Q: What is the target, and where is the binding site?

A: It is SixA, a bacterial phosphohistidine phosphatase. The site combines an exposed strand edge with neighboring helices and loops.

Q: The target sequence is MLLYLVRHGEAKREDEDPERGLTDNGLRNARRMGEFLSFMDTQFDVIIHSTKKRAAQTAQVFTESIRPKKGIGEEQGLAPNDDPAPWVERINAMDEDTAIVGHLPFLDRLLGLLVLGDADRRIVDFKAAGAICLKPAGSGRWLIVWALGPEVIW

The starting minibinder is MDEEAYRELERLLRELQRILRENGIEADLKYIEPPDEDGDSVGLALFLDDEEYGSADPEVRARVKDIIMKIIRILNRDLRREQRRRRRR

Backbone model:
């Protein structure tokens, strides 16, 4: 099973949009990142996003280019400050290639747990619309195969 | 990863590092290898300084993008081979 962690694209300020949807630039970058990853033959069976509008919008534009066989899902427990530990357990029990669209600091903490067993260790500079591909390393640990920010599409 | 693919990956990484240095583009490039001999794959984390890369000559950006594409295709192809082996077990 492969895992893809995606940080939502650039979001509007709350005073501009109470729901903090993506900016025009955020939509453009997320769309281009999805197209780039699709061109690189990146595939996943399902894409799951948090309940936040910015995560949903990012997932939706990714599916314009990367068509998950099992579609798009929305899940609780992926908010910026949620505890990542339940998701570590779930990820280690899954057998489908899965993309998860979420937020910092949640994604940083999740990544630290998956790779190093330590939610407080920061491994990468996780940029908006950035994506990380991981594979199992055994014993419930994971390896980063690649991590890319949106600058690759500029 | 077969030996030919691994050598090509190393060549591409060296070329990428050279181009970034020659053009003054600061990069956080981490080449992540499995720690034991039973490890089958190699990882890459690449992050470029947004301002330096964004202001670089368009031809430099295109070359960097091309190299990254080749690297990622090699990594993705190896991942699919590994998935097929794991699913048979």
């Amino acid at each position: 099973m492969l895992l893809y962690l995606v940080r939502h694209g650039e979001a509007k300020r709350e005073d501009e949009d109470p729901e903090r949807g993506l900016t025009d630039n955020g939509l453009r970058n997320a769309r281009r990142m999805g197209e780039f990853l699709s061109f690189m033959d990146t595939q996943f069976d399902v894409i799951i996003h948090s309940t936040k509008k910015r995560a949903a919008q990012t997932a939706q534009v990714f599916t314009e280019s990367i068509r998950p066989k099992k579609g798009i899902g929305e899940e609780q427990g992926l908010a910026p400050n949620d505890d990542p530990a339940p998701w570590v357990e779930r990820i280690n029990a899954m057998d489908e290639d899965t993309a998860i669209v979420g937020h910092l600091p949640f994604l940083d903490r999740l990544l630290g747990l998956l790779v190093l067993g330590d939610a407080d260790r920061r491994i990468v500079d996780f940029k908006a619309a950035g994506a990380i591909c991981l594979k199992p390393a055994g014993s419930g640990r994971w390896l980063i195969v690649w991590a890319l920010g949106p600058e690759v599409i500029w | 990863m077969d030996e030919e693919a691994y050598r090509e990956l190393e060549r591409l990484l060296r070329e990428l590092q050279r181009i970034l240095r020659e053009n003054g583009i600061e990069a956080d490039l981490k080449y992540i290898e499995p720690p034991d001999e039973d490890g089958d794959s190699v990882g890459l984390a690449l992050f470029l300084d947004d301002e330096e890369y964004g202001s670089a000559d368009p031809e430099v950006r295109a070359r960097v993008k091309d190299i990254i594409m080749k690297i990622i295709r090699i990594l993705n192809r190896d991942l699919r081979r590994e998935q097929r082996r794991r699913r048979r077990r």

How do they meet?

A: The binder's second strand pairs with the target's Val145 and Ala147, while its third helix lies against the target's Phe36, Phe39, Met40 and Trp146. All structures and binding effects here are computed predictions, not measurements.

Q: What happens when the binder takes F47Y, K65Y and Q83N?

A: The step is predicted to be neutral and is not kept. Tyr47, on the second strand, adds a hydrogen bond to the target's Asp125 backbone. On the third helix, Tyr65 trades the target's Phe36 for Val152 through Trp154, and Asn83 preserves the glutamine's contacts. The binder's Asp50 loses its salt bridge to the target's Lys127, so gains and losses may cancel.

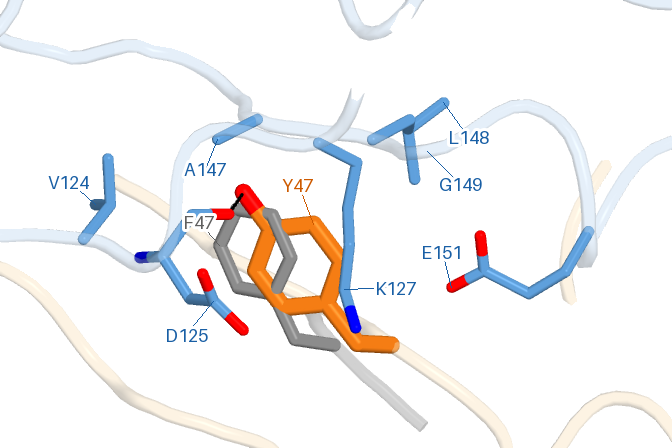
F47Y near the target's Asp125, Lys127 and Ala147, with the old side chain gray, the new one orange and target residues blue. Each close-up shows one of several predicted models, with close polar atoms joined by dashes; the text counts only contacts that most of the models share.

Q: And R73F, on the third helix?

A: It performs about equally in silico, so Arg73 stays. The arginine hydrogen-bonds to the target's Phe39 backbone and rests against Phe39 and Met40, whereas phenylalanine only grazes Met40. Those contacts appear dispensable.

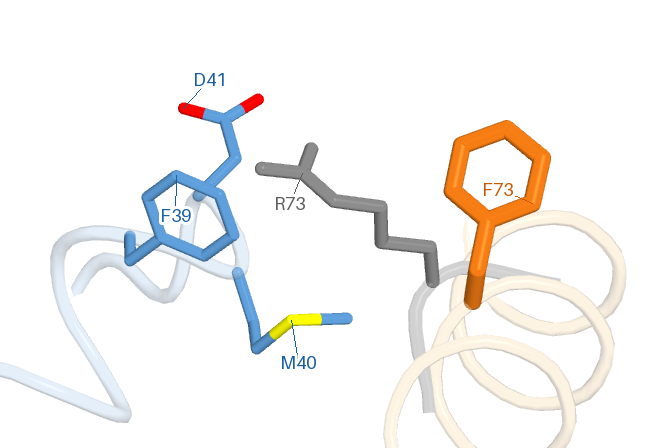
R73F beside the target's Phe39, Met40 and Asp41.

Q: What about E82M, farther along that helix?

A: This substitution is predicted to be neutral and is left out. Methionine replaces a salt bridge to the target's Lys135 with nonpolar contact, suggesting the charge pair adds little.

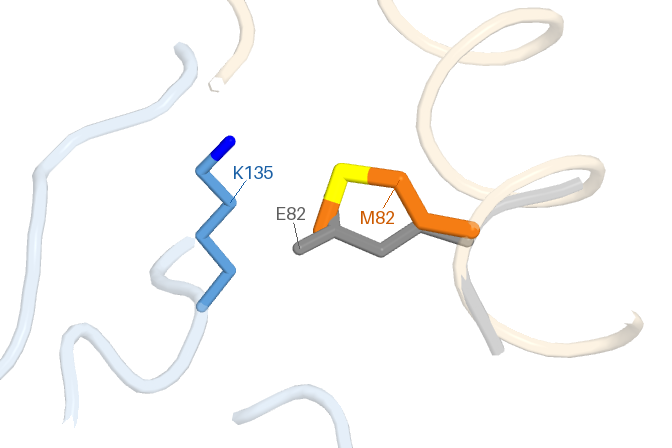
E82M with the target's Lys135.

Q: How do I32W, R61M, I68M and I72F fare together?

A: They underperform badly in silico and are dropped. Beforehand, the binder's Ile32 touches the target's Ile144, Arg61 brushes Trp154, Ile68 meets Val152, and Ile72 nestles among Met40, Trp146 and Leu148. The variant cannot be placed reliably. Larger rings may crowd the interface, but no single culprit can be identified.

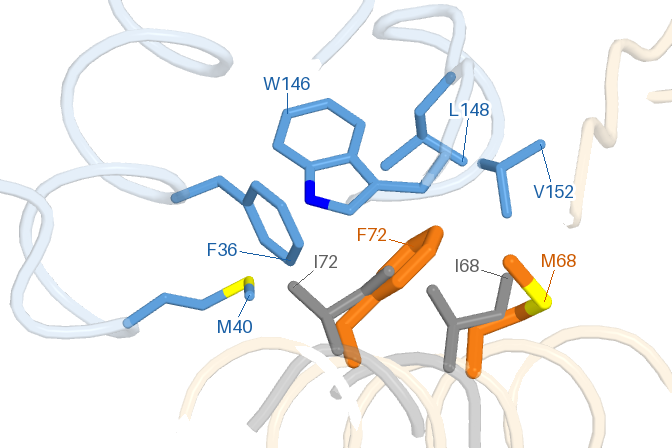
I72F and I68M near the target's Met40, Trp146, Leu148 and Val152.

Q: What do P34Q, A45I and Q83E do?

A: The combination is predicted to be beneficial and becomes the best design so far. On the first strand, Gln34 leans on the target's Leu143, which proline hardly reached. On the second, Ile45 covers the target's Val124, Ile144 and Ala147, a hydrophobic patch alanine left mostly open. That may outweigh Glu83 losing a hydrogen bond to the target's Asp97 and placing a like charge beside it, though the effects are not separated.

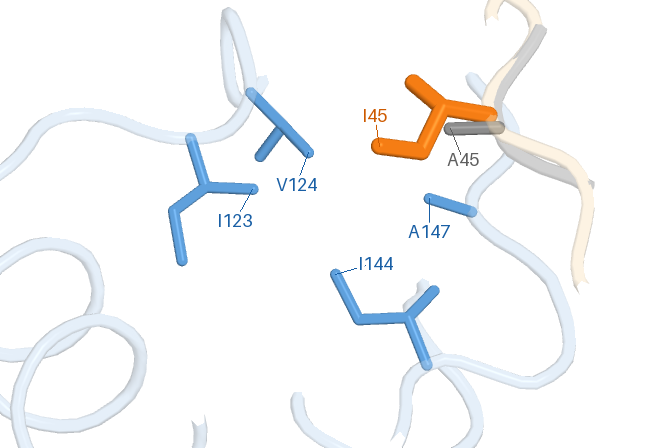
A45I among the target's Val124, Ile144 and Ala147.

Q: And L13V, in the first helix?

A: It outperforms the best design so far in silico and is kept. Neither side chain makes lasting contact with the target, so the interface does not explain the gain.

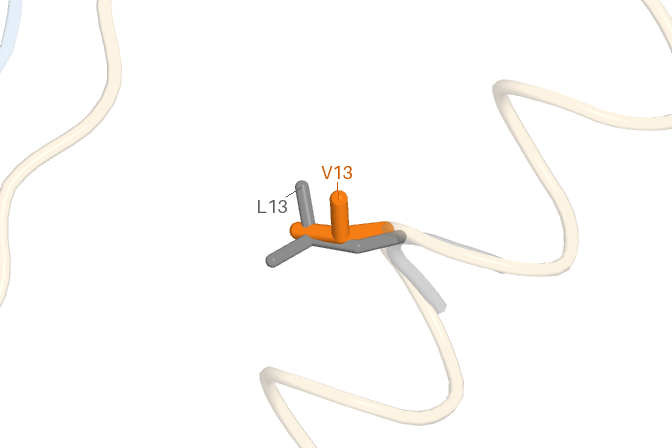
L13V, with no target residue close enough to draw.

Q: What comes of K30A, L44A and L46F?

A: This step is predicted to be strongly deleterious and is discarded. Ala30 gives up a faint contact with the target's Ile123. Ala44 and Phe46 retain their backbone pairing, and Phe46 reaches the target's Leu148, but the binder's Ile45 and Leu48 lose contact with the target's Val124 and Glu151, respectively. Resizing the leucines may disturb how the strand sits.

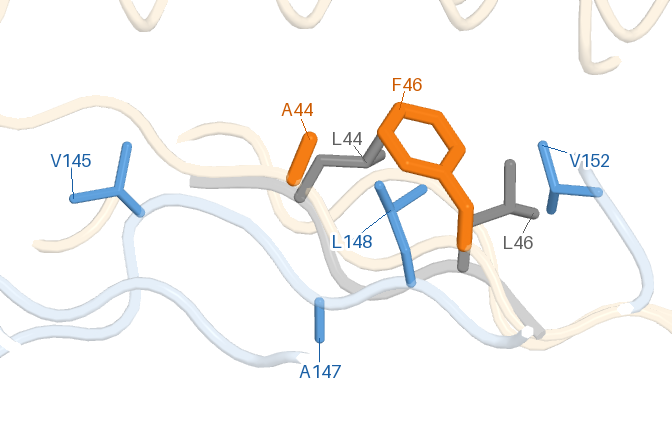
L46F and L44A along the target's Val145, Ala147 and Leu148.

Q: What if L46F comes with F47L and Y53Q?

A: That set underperforms in silico and is not adopted. Phe46 now touches the target's Val152, Leu47 gains Asp125 but leaves Ala147 and Gly149, and Gln53, on the second helix, keeps tyrosine's partners. The binder's Asn76 also loses its hydrogen bond to the target's Met40 backbone. L46F is a suspect in both this step and the previous one, but is not isolated.

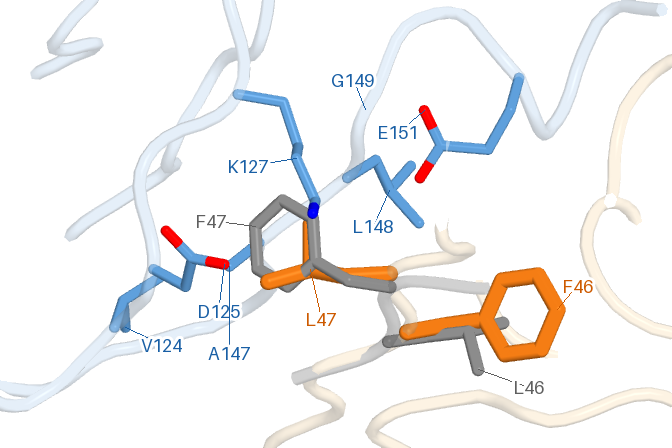
F47L and L46F near the target's Lys127, Ala147 and Leu148.

Q: How does K30Q do alone?

A: A beneficial effect is predicted, and it is carried forward. Lysine and glutamine on the first strand both only skim the target's Ile123, so the contacts offer no explanation.

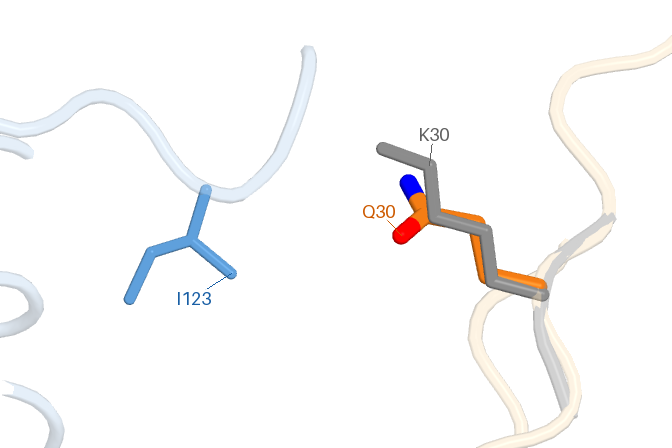
K30Q beside the target's Ile123.

Q: What about S55R, K65L, I68T and L79A?

A: Together they outperform the best design so far in silico and replace it. Position 55 stays clear of the target. On the third helix, Leu65 settles against the target's Ile153, which lysine only brushed, and Thr68 adds Leu148 to its Val152 contact. Ala79 keeps the target's Val145 but releases Leu2 and Lys135. The binder's Asp36 and Asp50 lose salt bridges, while its strands gain nonpolar contacts. Better hydrophobic fit may explain the group's advantage.

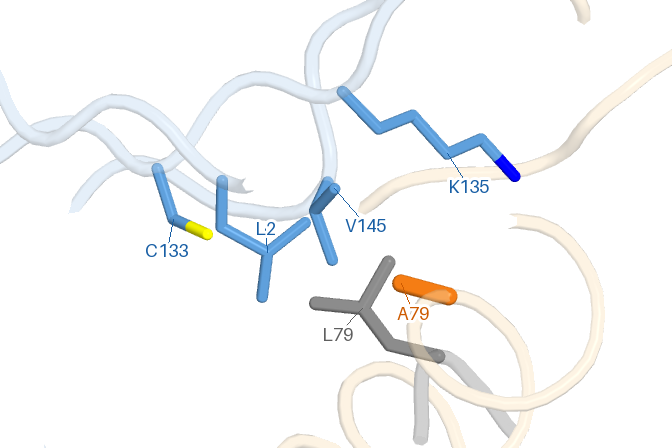
L79A near the target's Leu2, Lys135 and Val145.

Q: And S41A, on the second strand?

A: It is predicted to be neutral, and serine remains. Alanine cannot make serine's hydrogen bond to the target's Lys135, which suggests that bond matters little.

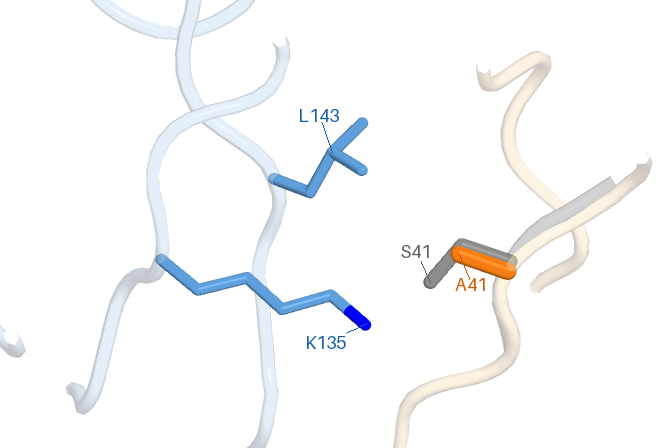
S41A with the target's Lys135 and Leu143.

Q: What is the result of F47L, D50A and N76D?

A: They roughly match the best design so far in silico and are not retained. Leu47 still meets the target's Lys127 and Leu148, Ala50 loosens contact with Glu151, and Asp76 accepts a hydrogen bond from Trp146 as asparagine does. A ring at position 47 seems optional in this setting.

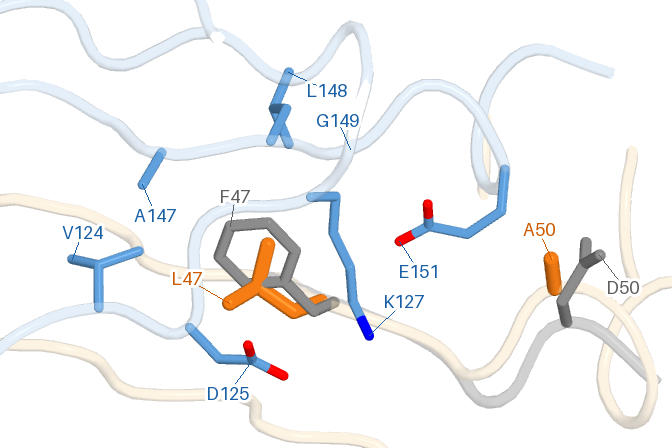
F47L and D50A near the target's Lys127, Leu148 and Glu151.

Q: How about E82S?

A: The substitution is predicted to be neutral, so Glu82 stays. Serine loses the salt bridge and most contact with the target's Lys135, again implying that this position contributes little.

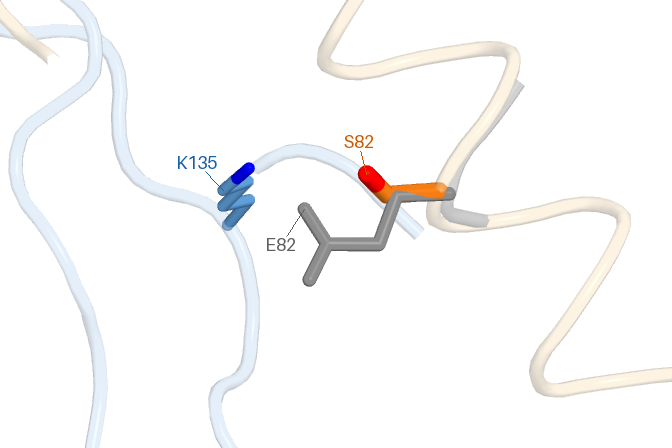
E82S with the target's Lys135.

Q: What does I32L change?

A: Performance in silico is about the same, and it is set aside. Both similarly sized hydrophobic side chains rest on the target's Ile144, so branching seems unimportant here.

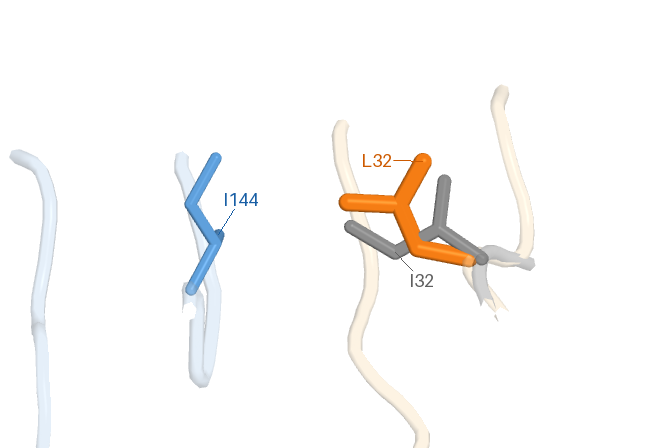
I32L against the target's Ile144.

Q: And D40I, on the second strand?

A: It is predicted to be neutral and is not kept. Neither residue steadily touches the target, so the added hydrophobicity apparently finds no partner there.

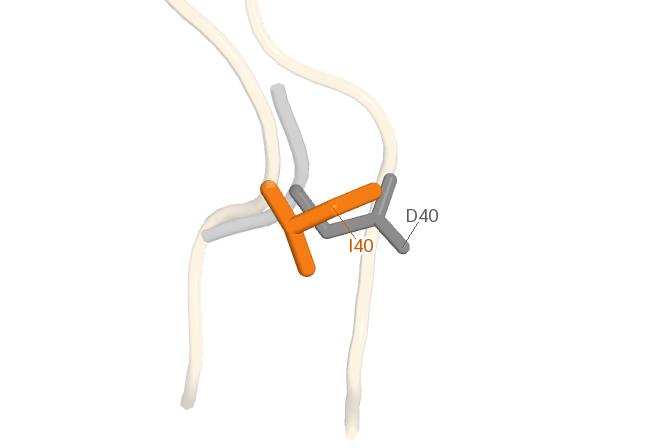
D40I, with no target residue close enough to draw.

Q: What follows from L48K, R61L, M69V and E82W?

A: The group is predicted to be severely deleterious and is rejected. Before the changes, the binder's Leu48 lies against the target's Glu151 and Val152, and Met69 spans Phe36, Phe39 and Met40. Arg61 grazes the target's Trp154, and Glu82 pairs with Lys135. No dependable pose emerges afterward. Charging position 48 or shortening position 69 could spoil hydrophobic packing, but neither is tested alone.

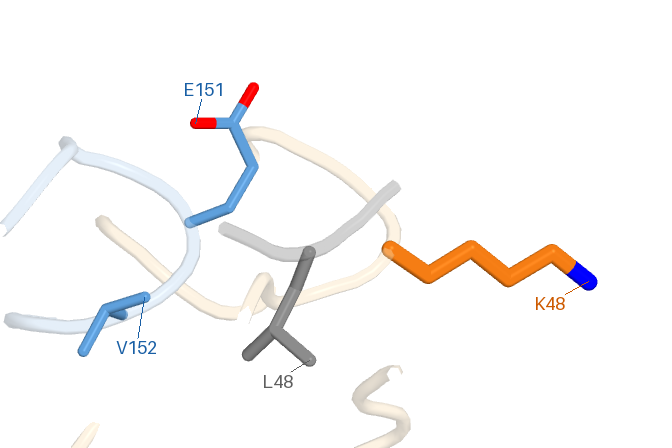
L48K near the target's Glu151 and Val152.

Q: Which design is best overall?

A: The one carrying L13V, K30Q, P34Q, A45I, S55R, K65L, I68T, L79A and Q83E, which far outperforms the start in silico.

Its sequence is MDEEAYRELERLVRELQRILRENGIEADLQYIEQPDEDGDSVGLILFLDDEEYGRADPEVRARVLDITMKIIRILNRDARREERRRRRR

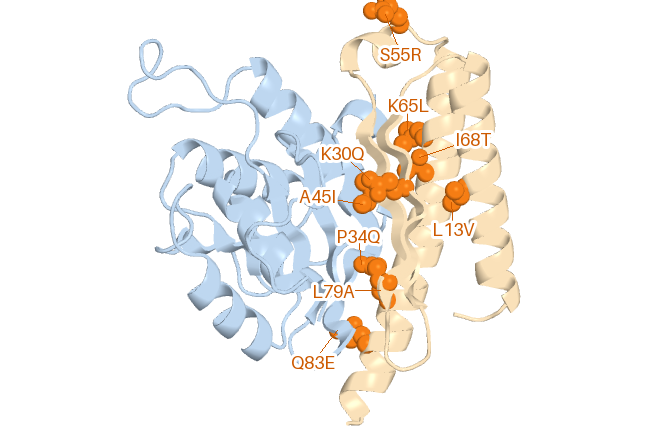
The final complex, with the target pale blue, the binder pale orange and side chains that differ from the start as orange spheres.

Q: What does this target want from a binder?

A: The predictions favor a strand whose positions 44, 46 and 48 make backbone hydrogen bonds to the target, with leucines there and hydrophobic residues at 45 and 47 covering the target's Val124, Ala147 and Leu148. On the helix, they favor Met69 and Ile72 against the target's patch around Met40, Leu65 and Thr68 near Val152 and Ile153, and a hydrogen-bond acceptor at 76 facing Trp146. Polar contacts from binder positions 41, 73 and 82 look optional. Avoid rings at 32, 46 and 72, alanine at 44, lysine at 48 and valine at 69, with the caveat that each underperforms only as part of a group.